# Designing a minibinder against Cmr5

The target is the CRISPR type III-B/RAMP module-associated protein Cmr5 from Eikenella.

Target sequence: MNQKEDMYRKTYSLEANTILGMAASVAGAAIHHYRLNPKSEDSRLMAITIPLVRKNIAPIVEDAYYVAKKGDEGQDIFLDAVFRTVMLLDTACKEAAALGLAEETPNPTIQ

Starting binder sequence: LIFFFDDDDDDEKIKDLAKIFMRRMEKEIDKYDDKDNEKEKKQIKFLVYHGLEKRLRKFRKLR

Predicted structure:
Amino acid sequence: MNQKEDMYRKTYSLEANTILGMAASVAGAAIHHYRLNPKSEDSRLMAITIPLVRKNIAPIVEDAYYVAKKGDEGQDIFLDAVFRTVMLLDTACKEAAALGLAEETPNPTIQ
Amino acid sequence: LIFFFDDDDDDEKIKDLAKIFMRRMEKEIDKYDDKDNEKEKKQIKFLVYHGLEKRLRKFRKLR
């Protein structure tokens, strides 16, 4: 067994999934605000948070690319959680932009 | 959310991670502020905290 792989797996167990869940909860709350009160100040302020949340989880997303390149079996659940969280954040950004609540997010590759 | 244990025994770890997440969010919100709007930053922090409420409800049932 590769000791480095064990270390990476441990790092992404509870901590990473918990942080991803928190990011997803904030993104979901933002979308909820947009859909209930799209012209509210709270919706505008939530739209500001989404790029900051994306920045908060960026290390986890970067490590997911590394994990995916290694092709380690048993990481599919983690990679799927990363993908879903990123997609939810992207949805929150796109809905905010469509409502004029924030500047559209630059191309994701800028991150 | 997906496959991690949502077990009551993990409540203390989840509270610690939530504090770390919030501190990082507050740091980014403070950096975002080049406009001297402390009221707005405070409201943004409040909205982030409430956005976490579903994740945090287990440890907060007693508060």
């Amino acid at each position: 067994m590769n000791q480095k792989e064990d270390m990476y797996r441990k790092t992404y167990s509870l901590e990473a999934n918990t942080i991803l869940g928190m990011a997803a909860s904030v993104a979901g709350a933002a979308i909820h605000h947009y859909r209930l009160n799209p012209k509210s100040e709270d919706s505008r302020l939530m739209a500001i948070t989404i790029p900051l949340v994306r920045k908060n989880i960026a290390p986890i997303v970067e490590d997911a690319y590394y994990v995916a390149k290694k092709g380690d079996e048993g990481q599919d659940i983690f990679l799927d959680a990363v993908f879903r969280t990123v997609m939810l954040l992207d949805t929150a950004c796109k809905e905010a932009a469509a409502l004029g609540l924030a500047e559209e997010t630059p191309n994701p590759t800028i991150q | 959310l997906i496959f991690f244990f949502d077990d009551d025994d993990d409540d203390e770890k989840i509270k610690d991670l939530a504090k770390i997440f919030m501190r990082r969010m507050e740091k980014e919100i403070d950096k975002y502020d080049d406009k001297d709007n402390e009221k707005e930053k405070k409201q943004i922090k409040f909205l982030v905290y409430h956005g976490l409420e579903k994740r945090l409800r287990k440890f907060r049932k007693l508060r």

All structures and effects here are computed, by comparing predicted interfaces, and none is measured.

## The binder's loop and helices

Trial 1 puts phenylalanine in place of Ile2, isoleucine in place of Gln43 and phenylalanine in place of Leu47. In the binder's opening loop, Ile2 touches target Ala81. On its second helix, Gln43 hydrogen-bonds to target Asp42, Leu47 rests against target Asp42 and Met46, and both touch target Leu45. Is binding gained or reduced?

Prediction: Greatly reduced, and the starting binder remains the working design. The variant has no reliable placement on the target. A lost hydrogen bond or crowding by a new ring could be responsible, but the mutations cannot be judged separately.

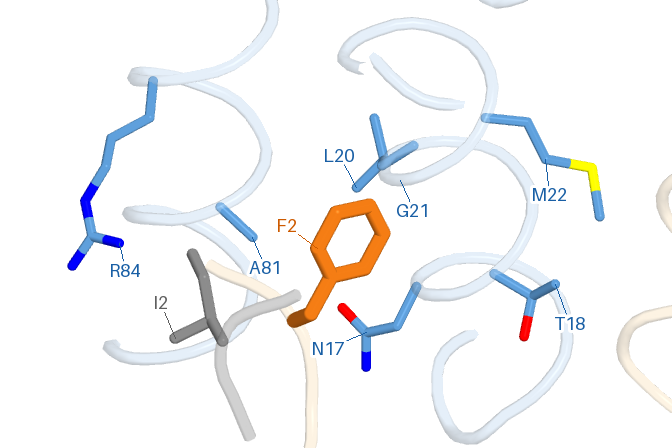
Phenylalanine in place of Ile2, overlaid on the working design's pose near target Thr18, Ala81 and Arg84, with the old side chain gray, the new one orange and target residues blue. Here and below, any dashes link polar atoms that lie close in one sampled model; the text follows the consensus of the predictions, so the two can differ.

Trial 2 puts valine in place of Asp10, a residue of the binder's first helix with no lasting target contact. Is this variant the better binder?

Prediction: No, it is worse, and its position on the target is uncertain. The contacts do not explain this, although valine's modest tendency to form helices might matter.

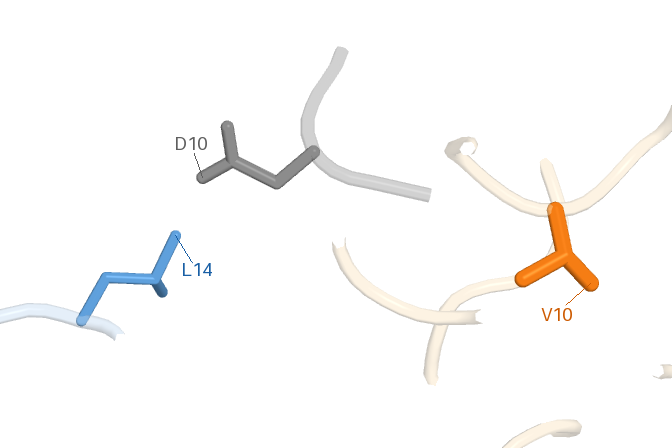
Valine in place of Asp10, overlaid on the working design's pose beside target Leu14.

Trial 3 puts valine in place of Ile44, which lies on the binder's second helix against target Leu45 and Ile48. Does this leave binding intact?

Prediction: No, it impairs binding, and no dependable pose emerges. Valine is a carbon smaller than isoleucine and may fall short of this hydrophobic patch.

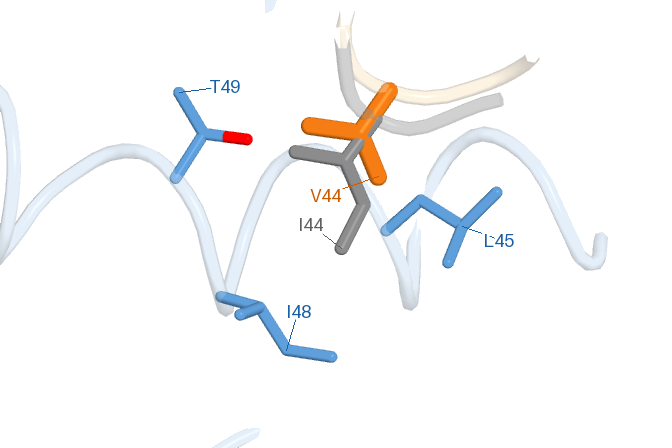
Valine in place of Ile44, with target Leu45, Ile48 and Thr49.

Trial 4 puts lysine in place of Arg23, which sits on the binder's first helix without steadily touching the target. Which binds more strongly, the variant or the working design?

Prediction: Neither; they look equivalent, so the mutation is not kept. Lysine also stays clear of the target and preserves the positive charge, which probably explains the tie. Binder Val48 loses contact with target Thr49 at no apparent cost.

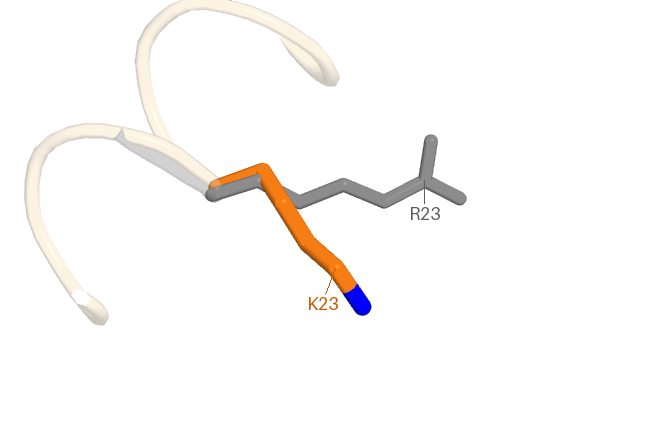
Lysine in place of Arg23, with no target residue near enough to show.

Trial 5 puts phenylalanine in place of Lys13, where the binder's first helix meets target Leu14. Does this affect binding?

Prediction: It seems to: binding weakens, and the complex cannot be modelled with confidence. A ring beside a leucine sounds attractive, but it may fit less easily than lysine's flexible chain. The lost positive charge could also matter near target Glu15.

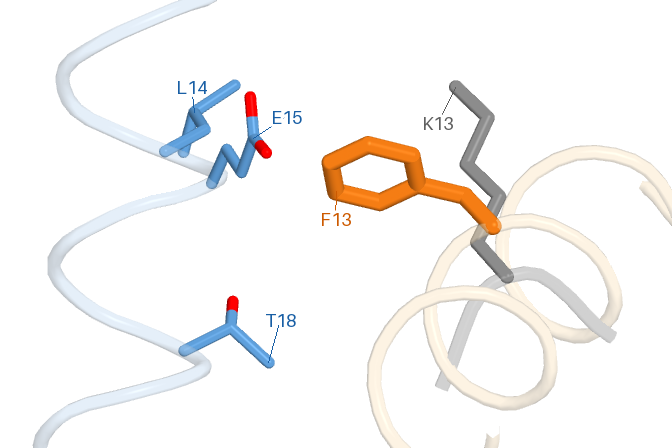
Phenylalanine in place of Lys13, with target Leu14, Glu15 and Thr18.

## Around target Met22, Ile48 and Asn56

Trial 6 puts methionine in place of Phe21. This ring on the binder's first helix nestles among target Ile19, Met22, Ala23, Val26 and Asn56, and the residue also makes a backbone hydrogen bond to Asn56. Is binding gained or reduced?

Prediction: Sharply reduced, with no convincing pose. Methionine is hydrophobic too, so the site probably needs the broad, rigid shape of the ring as well as its nonpolar character.

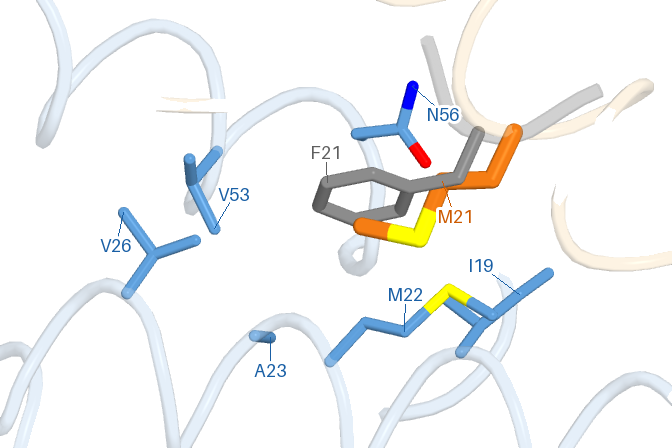
Methionine in place of Phe21, among target Ile19, Met22, Ala23, Val26 and Asn56.

Trial 7 changes the binder to arginine in place of Phe4, valine in place of Leu47 and phenylalanine in place of Leu52. Phe4, in the loop, has no stable target contact. Leu47 touches target Asp42, Leu45 and Met46, and Leu52 touches target Met22 and Val26. Is this variant the better binder?

Prediction: No, it is much worse, and how it would dock is unclear. Shrinking one interface leucine while enlarging another may spoil the second helix's fit, though no single mutation can be blamed.

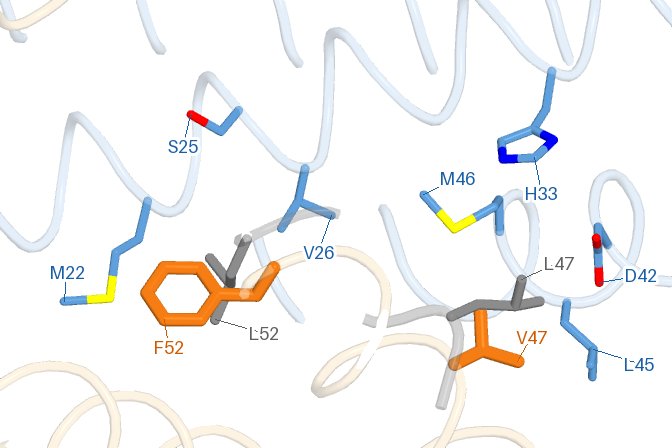
Valine in place of Leu47 and phenylalanine in place of Leu52, with target Met22, Val26, Asp42, Leu45 and Met46.

Trial 8 gives the binder leucine in place of Phe3, tyrosine in place of Phe21 and glutamine in place of Met25. Phe3 is a loop residue with no regular target partner. Phe21 occupies the site around target Met22, and Met25 lies against target Leu52, Val53 and Asn56. Does binding stay intact?

Prediction: No, it is severely impaired, leaving no trustworthy pose. Tyrosine and glutamine both bring polar groups to a largely hydrophobic surface. Burying such groups without partners is costly, which may explain the combined result.

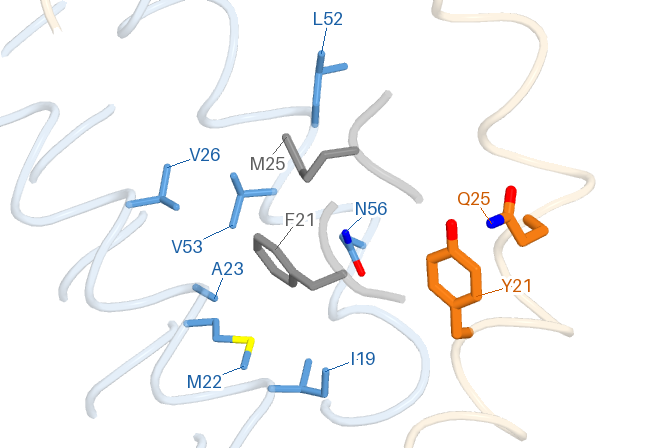
Tyrosine in place of Phe21 and glutamine in place of Met25, overlaid on the working design's pose near target Ile19, Met22, Leu52, Val53 and Asn56.

Trial 9 puts arginine in place of Tyr32, whose ring extends from the binder's first helix to cover target Ile48. Which binds more strongly, the variant or the working design?

Prediction: The working design, by a wide margin. The variant finds no clear seat on the target. A flexible, charged side chain is probably a poor substitute for an aromatic face over isoleucine.

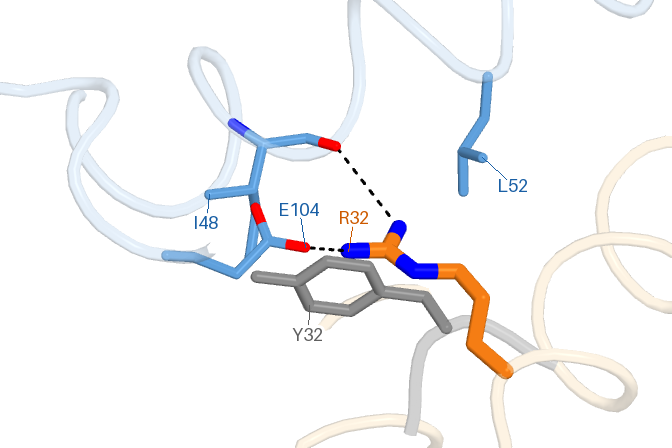
Arginine in place of Tyr32, with target Ile48, Leu52 and Glu104.

Trial 10 gives the binder tryptophan in place of Phe21, serine in place of Arg24 and methionine in place of Gln43. Phe21 sits between target Ile19 and Asn56, Arg24 hydrogen-bonds to the side chain and backbone of that Asn56, and Gln43 hydrogen-bonds to target Asp42. Does this combination affect binding?

Prediction: It seems to: binding weakens greatly, and the pose becomes unreliable. Tryptophan may be too bulky, and the other mutations probably give up hydrogen bonds. Their separate costs are unknown.

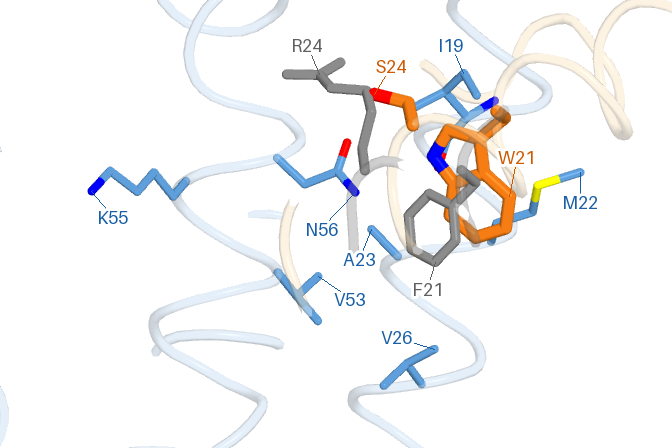
Tryptophan in place of Phe21 and serine in place of Arg24, overlaid on the working design's pose near target Ile19, Met22, Lys55 and Asn56.

## The patches at target Leu45 and Thr18

Trial 11 puts methionine in place of Ile44, the binder residue that leans on target Leu45 and Ile48. Is binding gained or reduced?

Prediction: Gained, by a large margin, and this variant becomes the working design. Met44 keeps both partners and also reaches target Thr49. Its longer, unbranched chain probably follows this surface better than isoleucine or valine can. The gain comes even though binder Ile29, Leu47 and Val48 lose touch with target Leu52, Leu45 and Thr49, respectively.

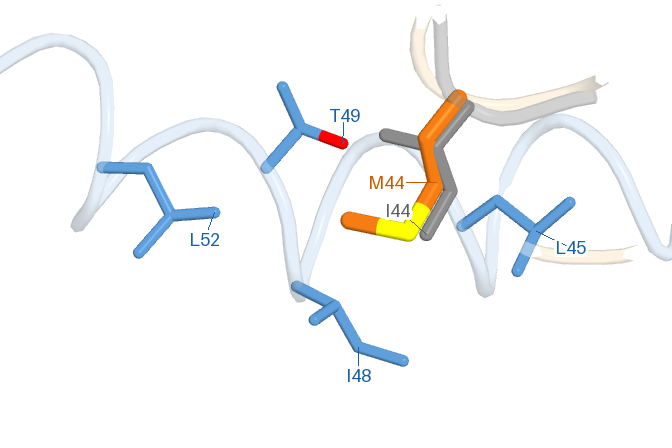
Methionine in place of Ile44, with target Leu45, Ile48, Thr49 and Leu52.

Trial 12 puts glutamate in place of Leu17, which lies on the binder's first helix against target Glu15 and Thr18. Is this variant the better binder?

Prediction: No, it is far worse, with no credible docking arrangement. The mutation removes hydrophobic contact and brings a negative charge near target Glu15, which is likely to repel it.

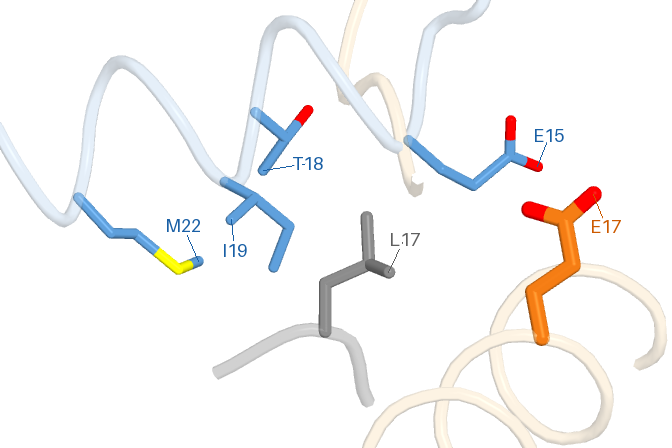
Glutamate in place of Leu17, overlaid on the working design's pose near target Glu15, Thr18, Ile19 and Met22.

Trial 13 puts phenylalanine in place of Met44, the binder residue now spanning target Leu45, Ile48 and Thr49. Does this leave binding intact?

Prediction: No, it impairs binding badly, and the binder's placement is in doubt. With valine, isoleucine, methionine and phenylalanine compared, the site appears to want reach and flexibility. A rigid ring may be too wide for it.

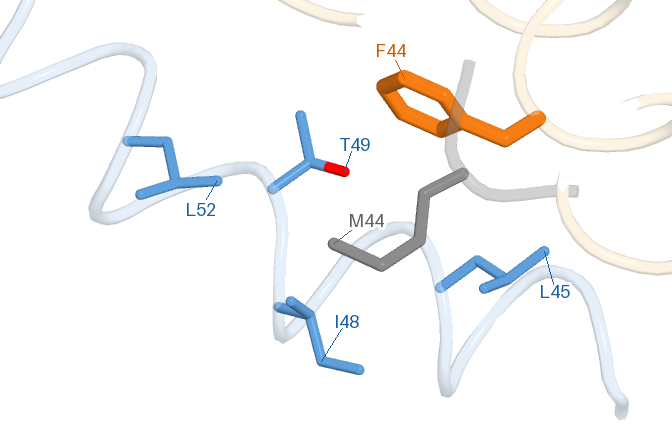
Phenylalanine in place of Met44, with target Leu45, Ile48, Thr49 and Leu52.

## Along the binder's second helix

Trial 14 gives the binder lysine in place of Gln43, glutamine in place of Gly51 and histidine in place of Arg55. Gln43 hydrogen-bonds to target Asp42 and touches Leu45. Gly51 only grazes target Ser25 and Ala29, while Arg55 now rests against target Gly21 and Ser25. Which binds more strongly, the variant or the working design?

Prediction: The variant appears stronger, and all three mutations join the working design. Lys43 forms a salt bridge with target Asp42 and stays against Leu45. Gln51 hydrogen-bonds to target Ser25 and fills space beside Val26 and Ala29. His55 touches target Gly21, Met22 and Ser25, while binder Leu52 loses target Val26. Charge pairing and a filled gap plausibly help, but the credit belongs to the set.

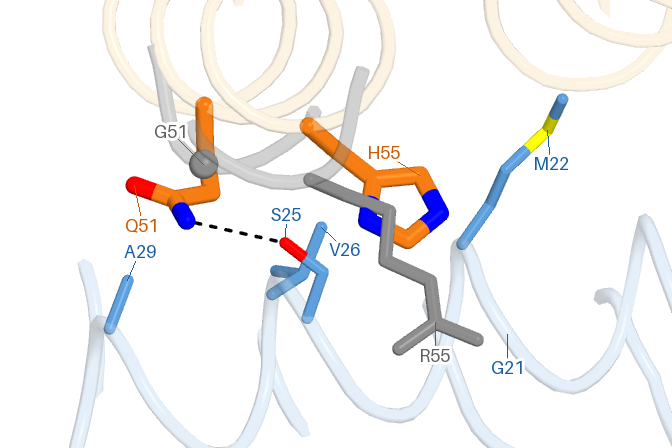
Histidine in place of Arg55 and glutamine in place of Gly51, with target Gly21, Met22, Ser25, Val26 and Ala29.

Trial 15 puts glutamate in place of Phe59, late in the binder's second helix and without a persistent target contact. Does this affect binding?

Prediction: It seems to: binding improves, and Glu59 is carried forward. It makes no steady contact either, so the interface offers no direct explanation. Glutamate may simply suit an exposed position on a helix rich in lysine and arginine.

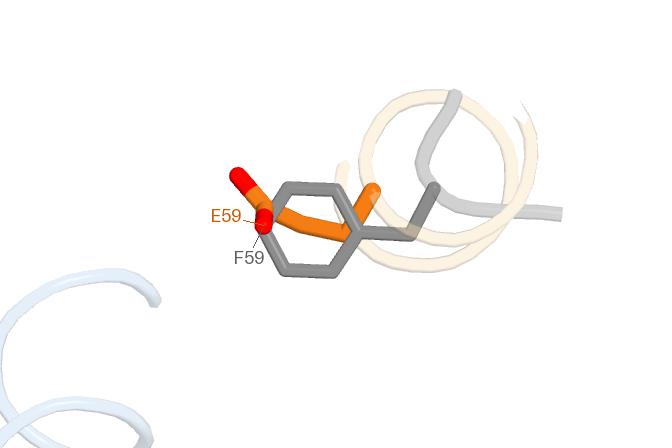
Glutamate in place of Phe59, with no target residue close enough to draw.

## Facing target Ile19 and Met22

Trial 16 gives the binder glutamate in place of Phe21, serine in place of Tyr32 and glutamate in place of His55. Phe21 now contacts target Ile19, Met22, Ala23 and Asn56. Tyr32 covers target Ile48, and His55 lies along target Gly21, Met22 and Ser25. Is binding gained or reduced?

Prediction: Heavily reduced, with no well-defined complex. Replacing rings with charged or small polar groups probably strips away close packing, though the individual effects cannot be told apart.

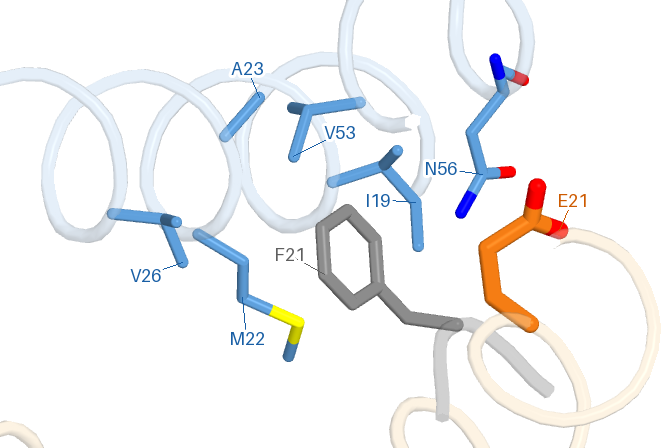
Glutamate in place of Phe21, overlaid on the working design's pose near target Ile19, Met22, Ala23 and Asn56.

Trial 17 puts glycine in place of Leu17, the binder residue now in contact with target Glu15, Thr18 and Ile19. Is this variant the better binder?

Prediction: No, it is worse. Gly17 merely brushes those residues. Binder Asp10 and Ile20 gain contact with target Leu14 and Ile19, respectively, while binder Asp16 comes close to the like charge of target Glu15. Losing leucine's packing probably costs binding, and glycine may loosen the helix. The larger drop in the glutamate trial suggests an added penalty for negative charge here.

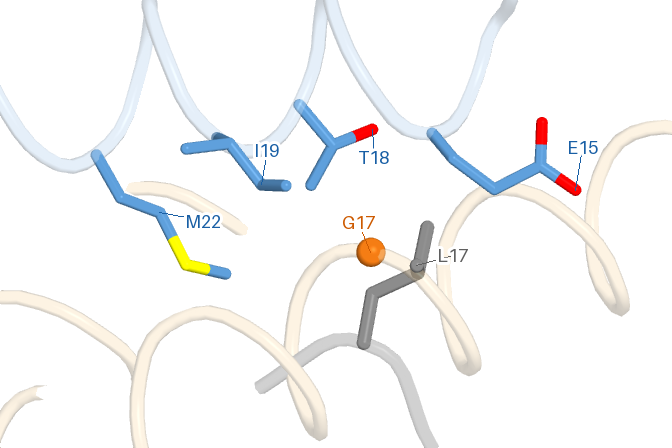
Glycine in place of Leu17, with target Glu15, Thr18, Ile19 and Met22.

Trial 18 puts lysine in place of Phe21, the binder's ring amid target Ile19, Met22, Ala23 and Asn56. Does this leave binding intact?

Prediction: No, it impairs binding drastically, and no pose can be trusted. Lysine lacks the ring's shape, as methionine does, and would probably bury a charge among mostly nonpolar neighbours.

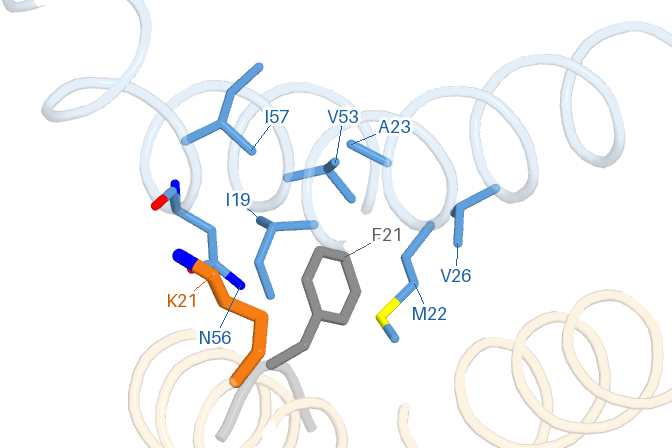
Lysine in place of Phe21, overlaid on the working design's pose near target Ile19, Met22, Ala23, Val26 and Asn56.

## The whole interface

The best design is the one from trial 15, carrying Lys43, Met44, Gln51, His55 and Glu59. Its interface is modelled with confidence, and it is predicted to bind far better than the starting binder.

Final binder sequence: LIFFFDDDDDDEKIKDLAKIFMRRMEKEIDKYDDKDNEKEKKKMKFLVYHQLEKHLRKERKLR

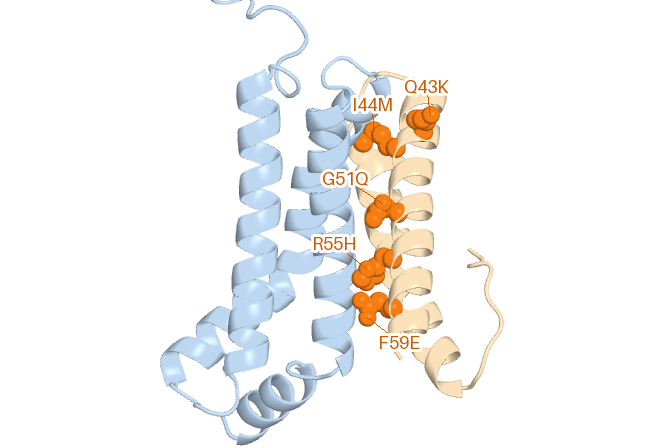
The final complex, with the target pale blue, the binder pale orange and side chains that differ from the start shown as orange spheres.

The predictions favor well-fitted hydrophobic side chains against this target's helices. On the binder's first helix, they favor leucine at 17 beside target Thr18 and Ile19, phenylalanine at 21 against target Ile19, Met22 and Ala23, and tyrosine at 32 over target Ile48. On the second, they favor long, flexible methionine at 44 across target Leu45, Ile48 and Thr49. Binder Met25, Leu47 and Leu52 add to this packing, though none is tested alone.

Around that core, the predictions favor Lys43, Gln51 and His55 as a set, supplying a salt bridge to target Asp42, a hydrogen bond to target Ser25 and cover for target Gly21 and Met22. Binder Glu28 and Glu40 form modelled salt bridges with target Lys55 and Arg44, although their importance is untested. Away from the interface, glutamate is preferred to phenylalanine at binder position 59.

The predictions argue against glutamate or glycine at binder position 17, arginine at 32, and either a shorter side chain or a bulky ring at 44. They also discourage adding hydrophobic residues indiscriminately, as with valine at 10 or phenylalanine at 13. Most consistently, they favor keeping Phe21, since every variant that replaces it, alone or in combination, is predicted to bind far worse.